An antibody approaching this site has to accommodate opposite charges and exposed backbone within a small area. The target, a HEPN domain protein from Ferroglobus, presents an acidic loop flanked by helices that mix basic side chains with small hydrophobic patches. Covering such a surface strips water from polar groups, which then need new partners.

The target sequence: MLAEEVERLRRRARSFLEAAEERLRAGSYDISCFLAEQAVQLYLKSVILEFSGEVPRTHSIRKLLSIMSNLLNVEFDFDRKELVFLEDAYIKARYLSSEYSEEDAKNAIATARRLMSVVDRARKEKS

The starting antibody Fv: VH: EVQLVESGGGLVQPGGSLRLSCAASGFNMRFFAIHWVRQAPGKGLEWVARINLFQETTRYADSVKGRFTISADTSKNTAYLQMNSLRAEDTAVYYCSRPLSPDQQVTEVWGQGTLVTVSS VL: DIQMTQSPSSLSASVGDRVTITCRASQDIDDDLAWYQQKPGKAPKLLIYSASTLPSGVPSRFSGSRSGTDFTLTISSLQPEDFATYYCQQSFDSVYTFGQGTKVEIK

Predicted structure:
Amino acid sequence: MLAEEVERLRRRARSFLEAAEERLRAGSYDISCFLAEQAVQLYLKSVILEFSGEVPRTHSIRKLLSIMSNLLNVEFDFDRKELVFLEDAYIKARYLSSEYSEEDAKNAIATARRLMSVVDRARKEKS
Amino acid sequence: EVQLVESGGGLVQPGGSLRLSCAASGFNMRFFAIHWVRQAPGKGLEWVARINLFQETTRYADSVKGRFTISADTSKNTAYLQMNSLRAEDTAVYYCSRPLSPDQQVTEVWGQGTLVTVSS
Amino acid sequence: DIQMTQSPSSLSASVGDRVTITCRASQDIDDDLAWYQQKPGKAPKLLIYSASTLPSGVPSRFSGSRSGTDFTLTISSLQPEDFATYYCQQSFDSVYTFGQGTKVEIK
Repeated sequence: MLAEEVERLRRRARSFLEAAEERLRAGSYDISCFLAEQAVQLYLKSVILEFSGEVPRTHSIRKLLSIMSNLLNVEFDFDRKELVFLEDAYIKARYLSSEYSEEDAKNAIATARRLMSVVDRARKEKS
Repeated sequence: EVQLVESGGGLVQPGGSLRLSCAASGFNMRFFAIHWVRQAPGKGLEWVARINLFQETTRYADSVKGRFTISADTSKNTAYLQMNSLRAEDTAVYYCSRPLSPDQQVTEVWGQGTLVTVSS
Repeated sequence: DIQMTQSPSSLSASVGDRVTITCRASQDIDDDLAWYQQKPGKAPKLLIYSASTLPSGVPSRFSGSRSGTDFTLTISSLQPEDFATYYCQQSFDSVYTFGQGTKVEIK
């Protein structure tokens, strides 16, 4: 039951990343960045749920990484500037249309893919 | 208890090479970044390099990029700083360090330092 | 690279004084700033991280604050053991730049 909830969140996170890639190809760069952020947020929450039994209330990627880093006892090396960019996409896409370029969407997807891949390796090694 | 011990410092001529070691105990360096920070005599702190073995990432300050290589050997739980093409301005005490908690982008555990002197 | 400019470069103060040291970043670094204390012949010691958070074991007379790209370390009542050099460091980008340092001398 907990394991099913965790896997459901992971599948949804991967689906958001796939949708971000589709939105990039369709030229919807603001939506692409938003979906990349959502993929990361859901993925991190799935790992925290797996290791702590609870889903954190925060939407901050940096705070979610901090919680997970302590749970796994693993230091992650992600560029803080890239993390802030993703966090901003969550807020800006929700309330304001922002000018996002094709390069912004490509970078957001690349960051999301890298982060999810590294975290997936960590959780498997620590499980 | 988490500890770091630097070694390998000494006197070297300009253009020469040295390899510094940072022996770690009390933790598995696969899961924590190791930093090198240096301090020239009478001067301030300068961040030099870091390595994250789990992610296989390295980063360098511009002042040493292309001349210094950071690496580690997990079987010896030891990090290294290979310093080539040394210059007088590389003269400093070299510290290795790591964060105490893995969620912080700062270092709290430091070694005692090892002196590198680059002089003719 | 992000440059960190500390001021003053040195100061003299008496035990019990309130001491303020500032650090200015050349660009926005969010709250990704730390303060370190270093005594002669010793390795640095972390005092503040995330601009204003005190690690366990750091005396409460130390505090940090942020206003935009200006960061402040405050010692509310200077003690004899606070004679040291203080450094700020940013960790916002991949190169972790230190400020030049501020030497605090006990008068």

No experimental measurements are used here; all structures and binding effects are computational predictions. HC and LC mark the antibody's heavy and light chains, and numbering runs sequentially along each chain.

In the starting model, HC F31, A33 and N52 hydrogen-bond to target E75, while HC R50, Q55 and T57 engage target D77. HC F54 lies against the helix bearing target V118, R121 and A122, and HC P102 and D103 cover the stretch from target S66 into the loop. Salt bridges join HC R30 to target E125, LC D30 to target R62, and LC D32 to target R80. Each variant is made from the working design, the best so far, and compared with it.

We begin with P to K at HC position 102, D to I at HC position 103, and Y to W at LC position 96. Checked in silico, this looks like a large downgrade. The proline rests against target N73, V74 and E75, with a backbone hydrogen bond to S69, whereas the lysine finds no lasting partner. Isoleucine reaches target S69 but cannot reproduce the aspartate's hydrogen bonds to S66 and N70. LC position 96 has no stable contact either way, so the disrupted HC loop is the likelier cause.

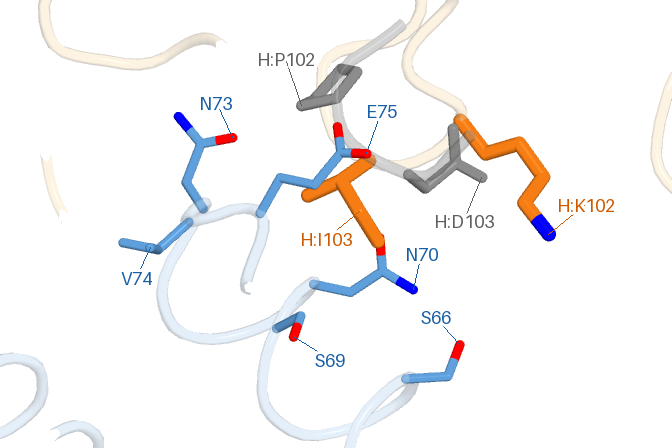
HC P102K and D103I near target S66, S69, N70 and N73 to E75, with the old binder overlaid on the new pose, old side chains gray, new ones orange and target residues blue. Each close-up shows one of several predicted models, with close polar atoms joined by dashes; the text counts only contacts that most of the models share.

Next come F to H at HC position 54 and D to E at LC position 30. This variant is predicted to associate far less readily than the working design. It yields no reliable pose, so we know only what is replaced: a phenyl ring on a largely hydrophobic patch, and an aspartate paired with target R62. Histidine is more polar and glutamate longer, and either could spoil the fit.

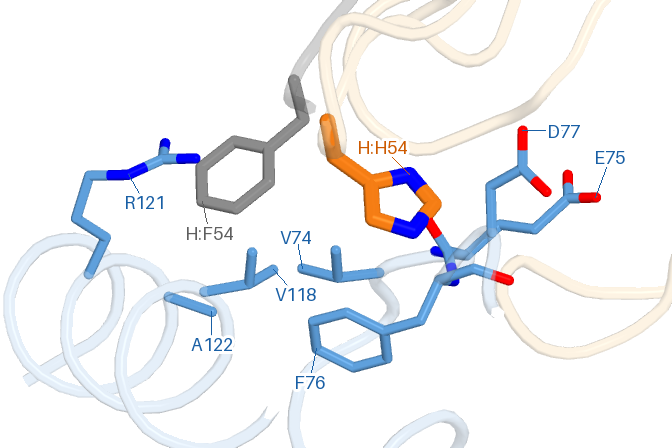
HC F54H, overlaid on the earlier pose, near target V74, F76, V118, R121 and A122.

Now take F to Y at HC position 54, Q to E at HC position 55, and D to L at LC position 32. Swapped into the working design, these are expected to impair binding. The antibody shifts to a different pose, with HC Y54 against target F34 and L35, HC E55 grazing F16, and LC L32 beside R8. In the original pose, the glutamate would bring negative charge next to target D77 and the leucine would forfeit the salt bridge to R80, which may explain the move.

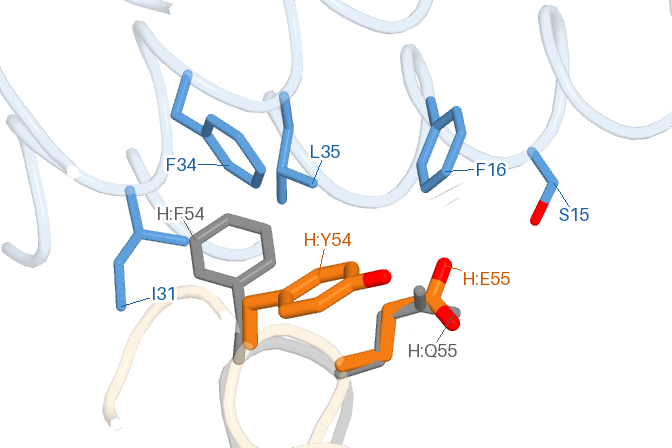
HC F54Y and Q55E near target F16, F34 and L35, with the old binder overlaid on the new pose.

Consider F to W at HC position 54 with P to R at HC position 99. Computationally, this looks like a wash. Tryptophan keeps target V74, R121 and A122 and adds F76 and E125, but gives up V118 and the backbone hydrogen bond to R121. The arginine, like the proline, only brushes target E75, a reminder that nearby opposite charges need not form a salt bridge. The working design stands.

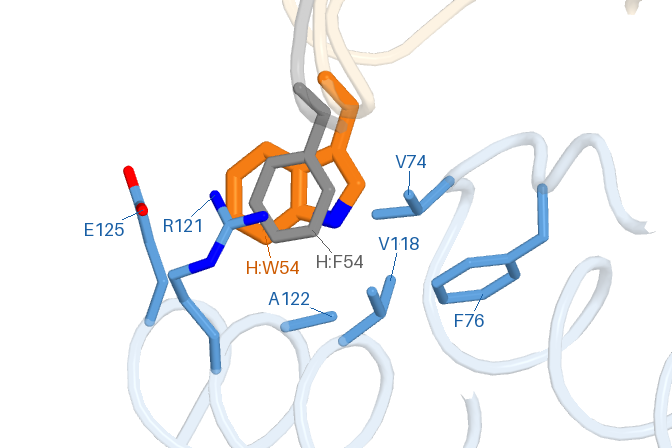
HC F54W among target V74, F76, V118, R121, A122 and E125.

Another variant combines R to H at HC position 50, Q to W at HC position 55, and F to D at LC position 92. Its predicted association is far poorer. No trustworthy pose emerges to explain this. The swaps remove the arginine paired with target D77, the glutamine bonded to that residue's backbone, and the ring lying against target R80 and K81, and we cannot apportion the damage.

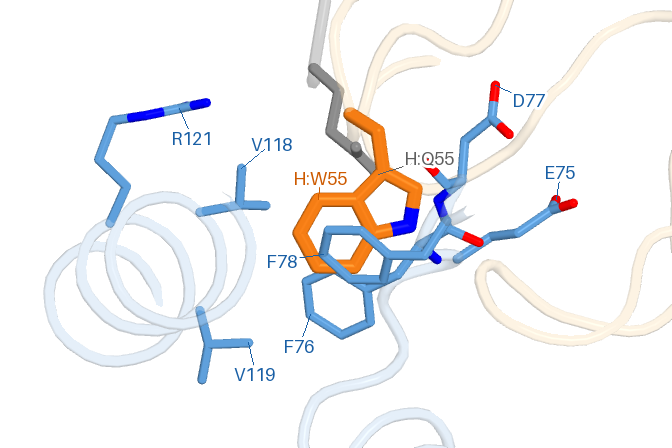
HC Q55W, overlaid on the earlier pose, near target E75 to F78, V118 and R121.

The next set lies wholly in the HC: F to N at position 32, R to H at position 50, and Q to N at position 105. Together they are predicted to weaken binding severely, again without a dependable pose. HC F32 makes only glancing contact beforehand, but histidine, mostly neutral, is a poor substitute for the charge facing target D77. Asparagine may also be too short to retain the glutamine's hydrogen bond to target R80.

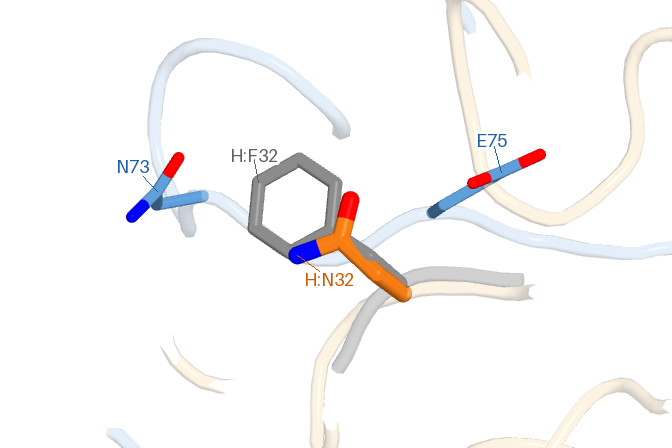
HC F32N, overlaid on the earlier pose, near target N73 and E75.

Now pair F to L at HC position 32 with F to W at LC position 92. In silico, this looks like an upgrade. HC position 32 remains at the fringe of the interface. The tryptophan keeps contact with target R80 and trades K81 for V84, although HC Q105 loses its packing against R80. A broad ring suits an arginine next to a valine and may account for the gain, but neither swap is tested alone. Both enter the working design.

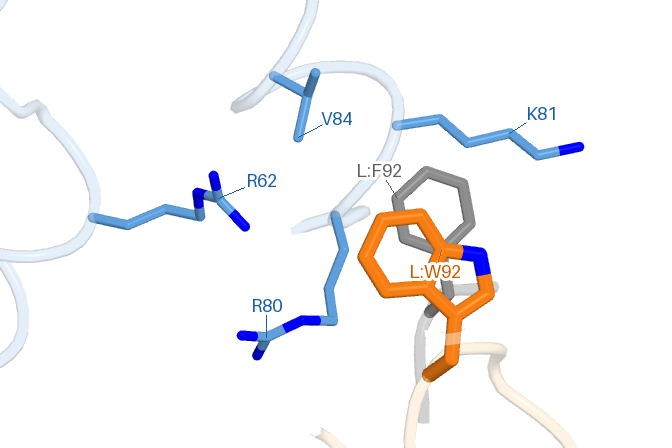
LC F92W near target R62, R80, K81 and V84.

We turn to A to N at HC position 33 and L to N at HC position 100. The resulting variant is predicted to associate more readily. HC N33 keeps alanine's backbone hydrogen bond to target E75 and adds side-chain bonding and packing there, as suits an amide facing an acid. HC position 100 stays clear of the target. Elsewhere, LC W92 reaches target K81, LC D93 forms a salt bridge with it, and HC Q105 settles back against R80, while HC T57 loses its bond to D77. The benefit may therefore be partly indirect, and both swaps are carried forward.

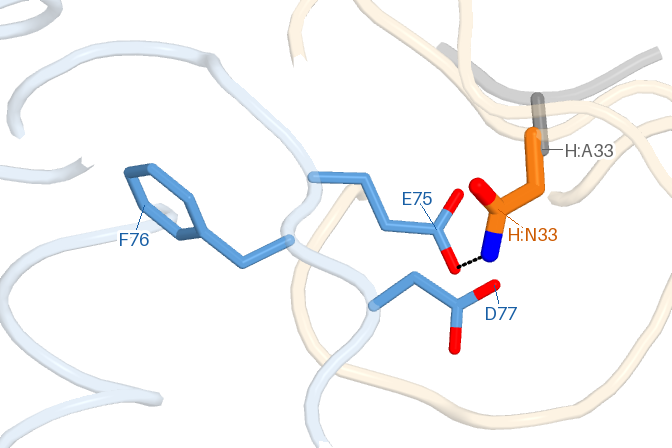
HC A33N beside target E75, F76 and D77.

Take S to Y at HC position 101 and D to F at LC position 93. In the working design, these are expected to impair binding heavily. The tyrosine loses even serine's faint contact with target N70. The phenylalanine meets target R62, L65 and L83, but the salt bridge to K81 is gone, and HC N33 loses its backbone bond to E75. New hydrophobic contact, even with added bonds to target D77, apparently does not repay such losses.

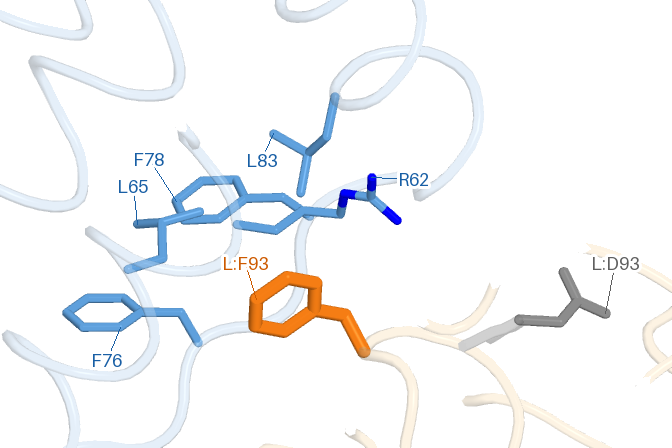
LC D93F near target R62, L65 and L83, with the old binder overlaid on the new pose.

Next are T to W at HC position 57 and S to T at LC position 91. The computed result looks like a draw. Tryptophan lies more fully against target D77 than threonine does, and HC N33 gains a hydrogen bond to that aspartate, while LC position 91 still only skims target R80. These positions seem tolerant, but the extra contact brings no evident benefit and neither swap is kept.

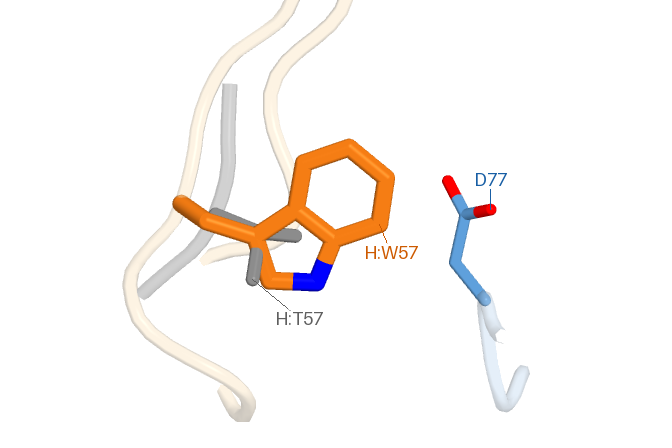
HC T57W beside target D77.

Now make three HC swaps: L to F at position 32, Q to R at position 105, and V to G at position 106. This variant is predicted to associate more readily than the working design. The restored phenylalanine rests against target N73, and HC P99 closes on E75, though HC F54 slips off V74. The arginine stays against target R80 but exchanges a hydrogen bond for a close approach of like charges, so the contacts do not fully explain the gain. Arginines can stack, and the glycine, which has no lasting target contact, may let the loop relax. All three are carried forward.

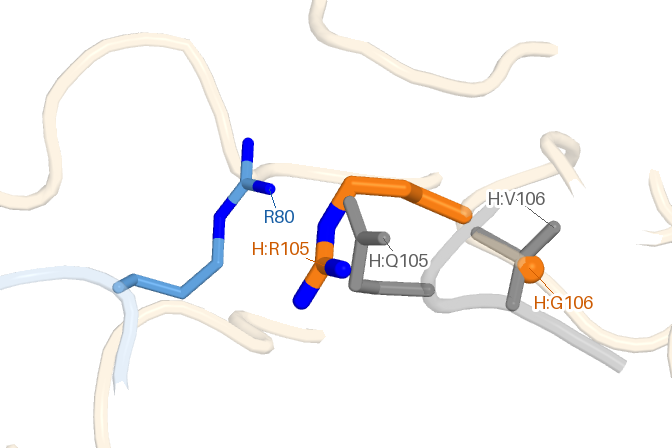
HC Q105R and V106G with target R80.

Consider D to H at HC position 103 and W to E at LC position 92. Introduced together, they are predicted to reduce binding sharply. Histidine keeps the hydrogen bond to target N70 but loses S66. Glutamate gains a salt bridge to target R80, yet surrenders the ring's coverage of K81 and V84, and HC R105 leaves R80. An exposed salt bridge competes with water and may be worth less than the packing it replaces.

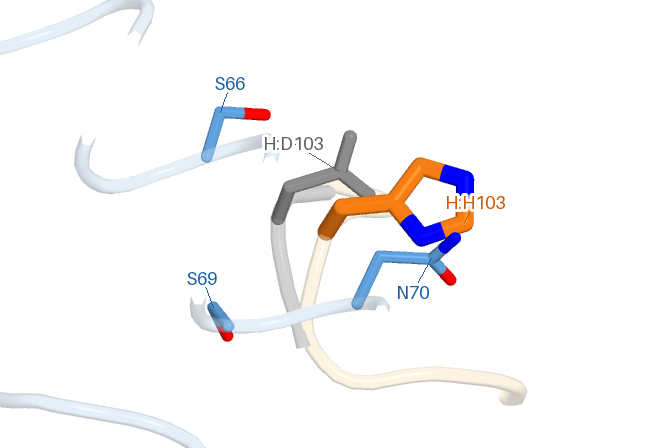
HC D103H near target S66, S69 and N70.

Then come R to H at HC position 50 and R to W at HC position 105. In silico, this looks like a downgrade. Histidine offers target D77 a hydrogen bond in place of a salt bridge. Tryptophan abandons target R80 and merely grazes S66 and N70, while HC P102 loses S69 and N73. Histidine at HC position 50 has now appeared in three variants predicted to be weaker, which suggests the charge matters, although it always has company.

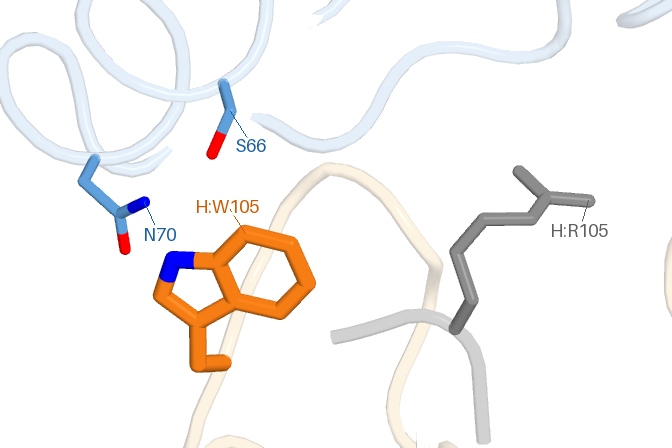
HC R105W near target S66 and N70, with the old binder overlaid on the new pose.

Try N to L at HC position 33 with F to L at HC position 54. This variant is expected to associate about as readily as the working design. HC L33 retains the backbone bond to target E75 and replaces side-chain bonding with packing that extends to D77. HC L54 keeps target R121 and A122 and exchanges V118 for F76, while HC N52 loses its hold on the loop. Neither the amide nor the aromatic ring appears indispensable, but the working design stays unchanged.

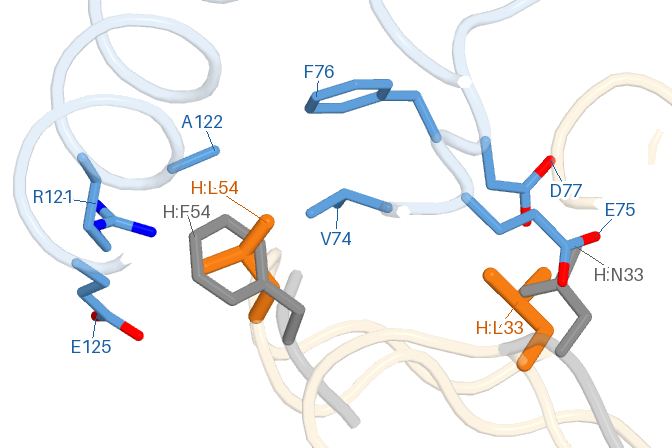
HC N33L and F54L near target V74 to D77, R121, A122 and E125.

Now combine Q to K at HC position 55, P to T at HC position 102, and D to Y at HC position 103. These swaps are predicted to impair binding greatly. Lysine preserves the bond to the backbone of target D77 but loses the packing against F76, D77 and V118. Threonine makes a backbone bond to target S66 in place of proline's broad contact, and tyrosine finds no stable partner. Once again, altering HC positions 102 and 103 accompanies a steep decline.

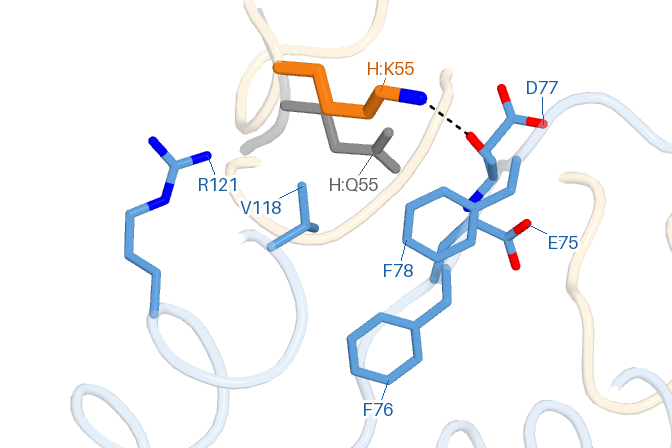
HC Q55K near target E75 to F78, V118 and R121.

The best design overall is thus the working design that acquires HC R105 and G106. It also differs from the start by HC N33, HC N100 and LC W92. Its modelled interface is confident, and it is predicted to bind far better than the starting antibody.

Its sequence: VH: EVQLVESGGGLVQPGGSLRLSCAASGFNMRFFNIHWVRQAPGKGLEWVARINLFQETTRYADSVKGRFTISADTSKNTAYLQMNSLRAEDTAVYYCSRPNSPDQRGTEVWGQGTLVTVSS VL: DIQMTQSPSSLSASVGDRVTITCRASQDIDDDLAWYQQKPGKAPKLLIYSASTLPSGVPSRFSGSRSGTDFTLTISSLQPEDFATYYCQQSWDSVYTFGQGTKVEIK

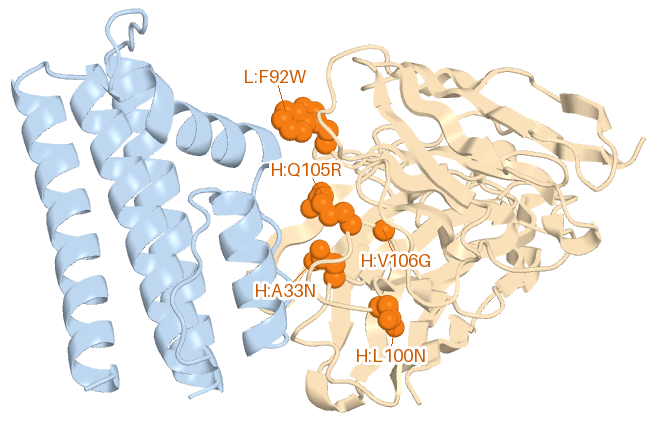
The whole final complex, with the target pale blue, the binder pale orange and side chains that differ from the start shown as orange spheres.

What does this target want? The predictions favor a binder that hydrogen-bonds to the acidic loop, meeting target E75 with the backbone at HC positions 31 and 33, and target D77 with arginine at HC position 50 and glutamine at 55. Beside it, they favor compact proline at HC position 102 and aspartate at 103 for target S66 and N70. The patch around target A122 suits a hydrophobic residue at HC position 54, whether F, W or L. The basic patch of target R62, R80 and K81 suits aspartates at LC positions 30, 32 and 93, with tryptophan at 92 reaching V84 and arginine accepted at HC position 105.

The predictions argue against replacing HC P102 or D103, removing the charge opposite target D77, making LC position 92 acidic, or trading the LC salt bridges for hydrophobic bulk. Because every variant carries several swaps, these preferences remain inferences from combinations.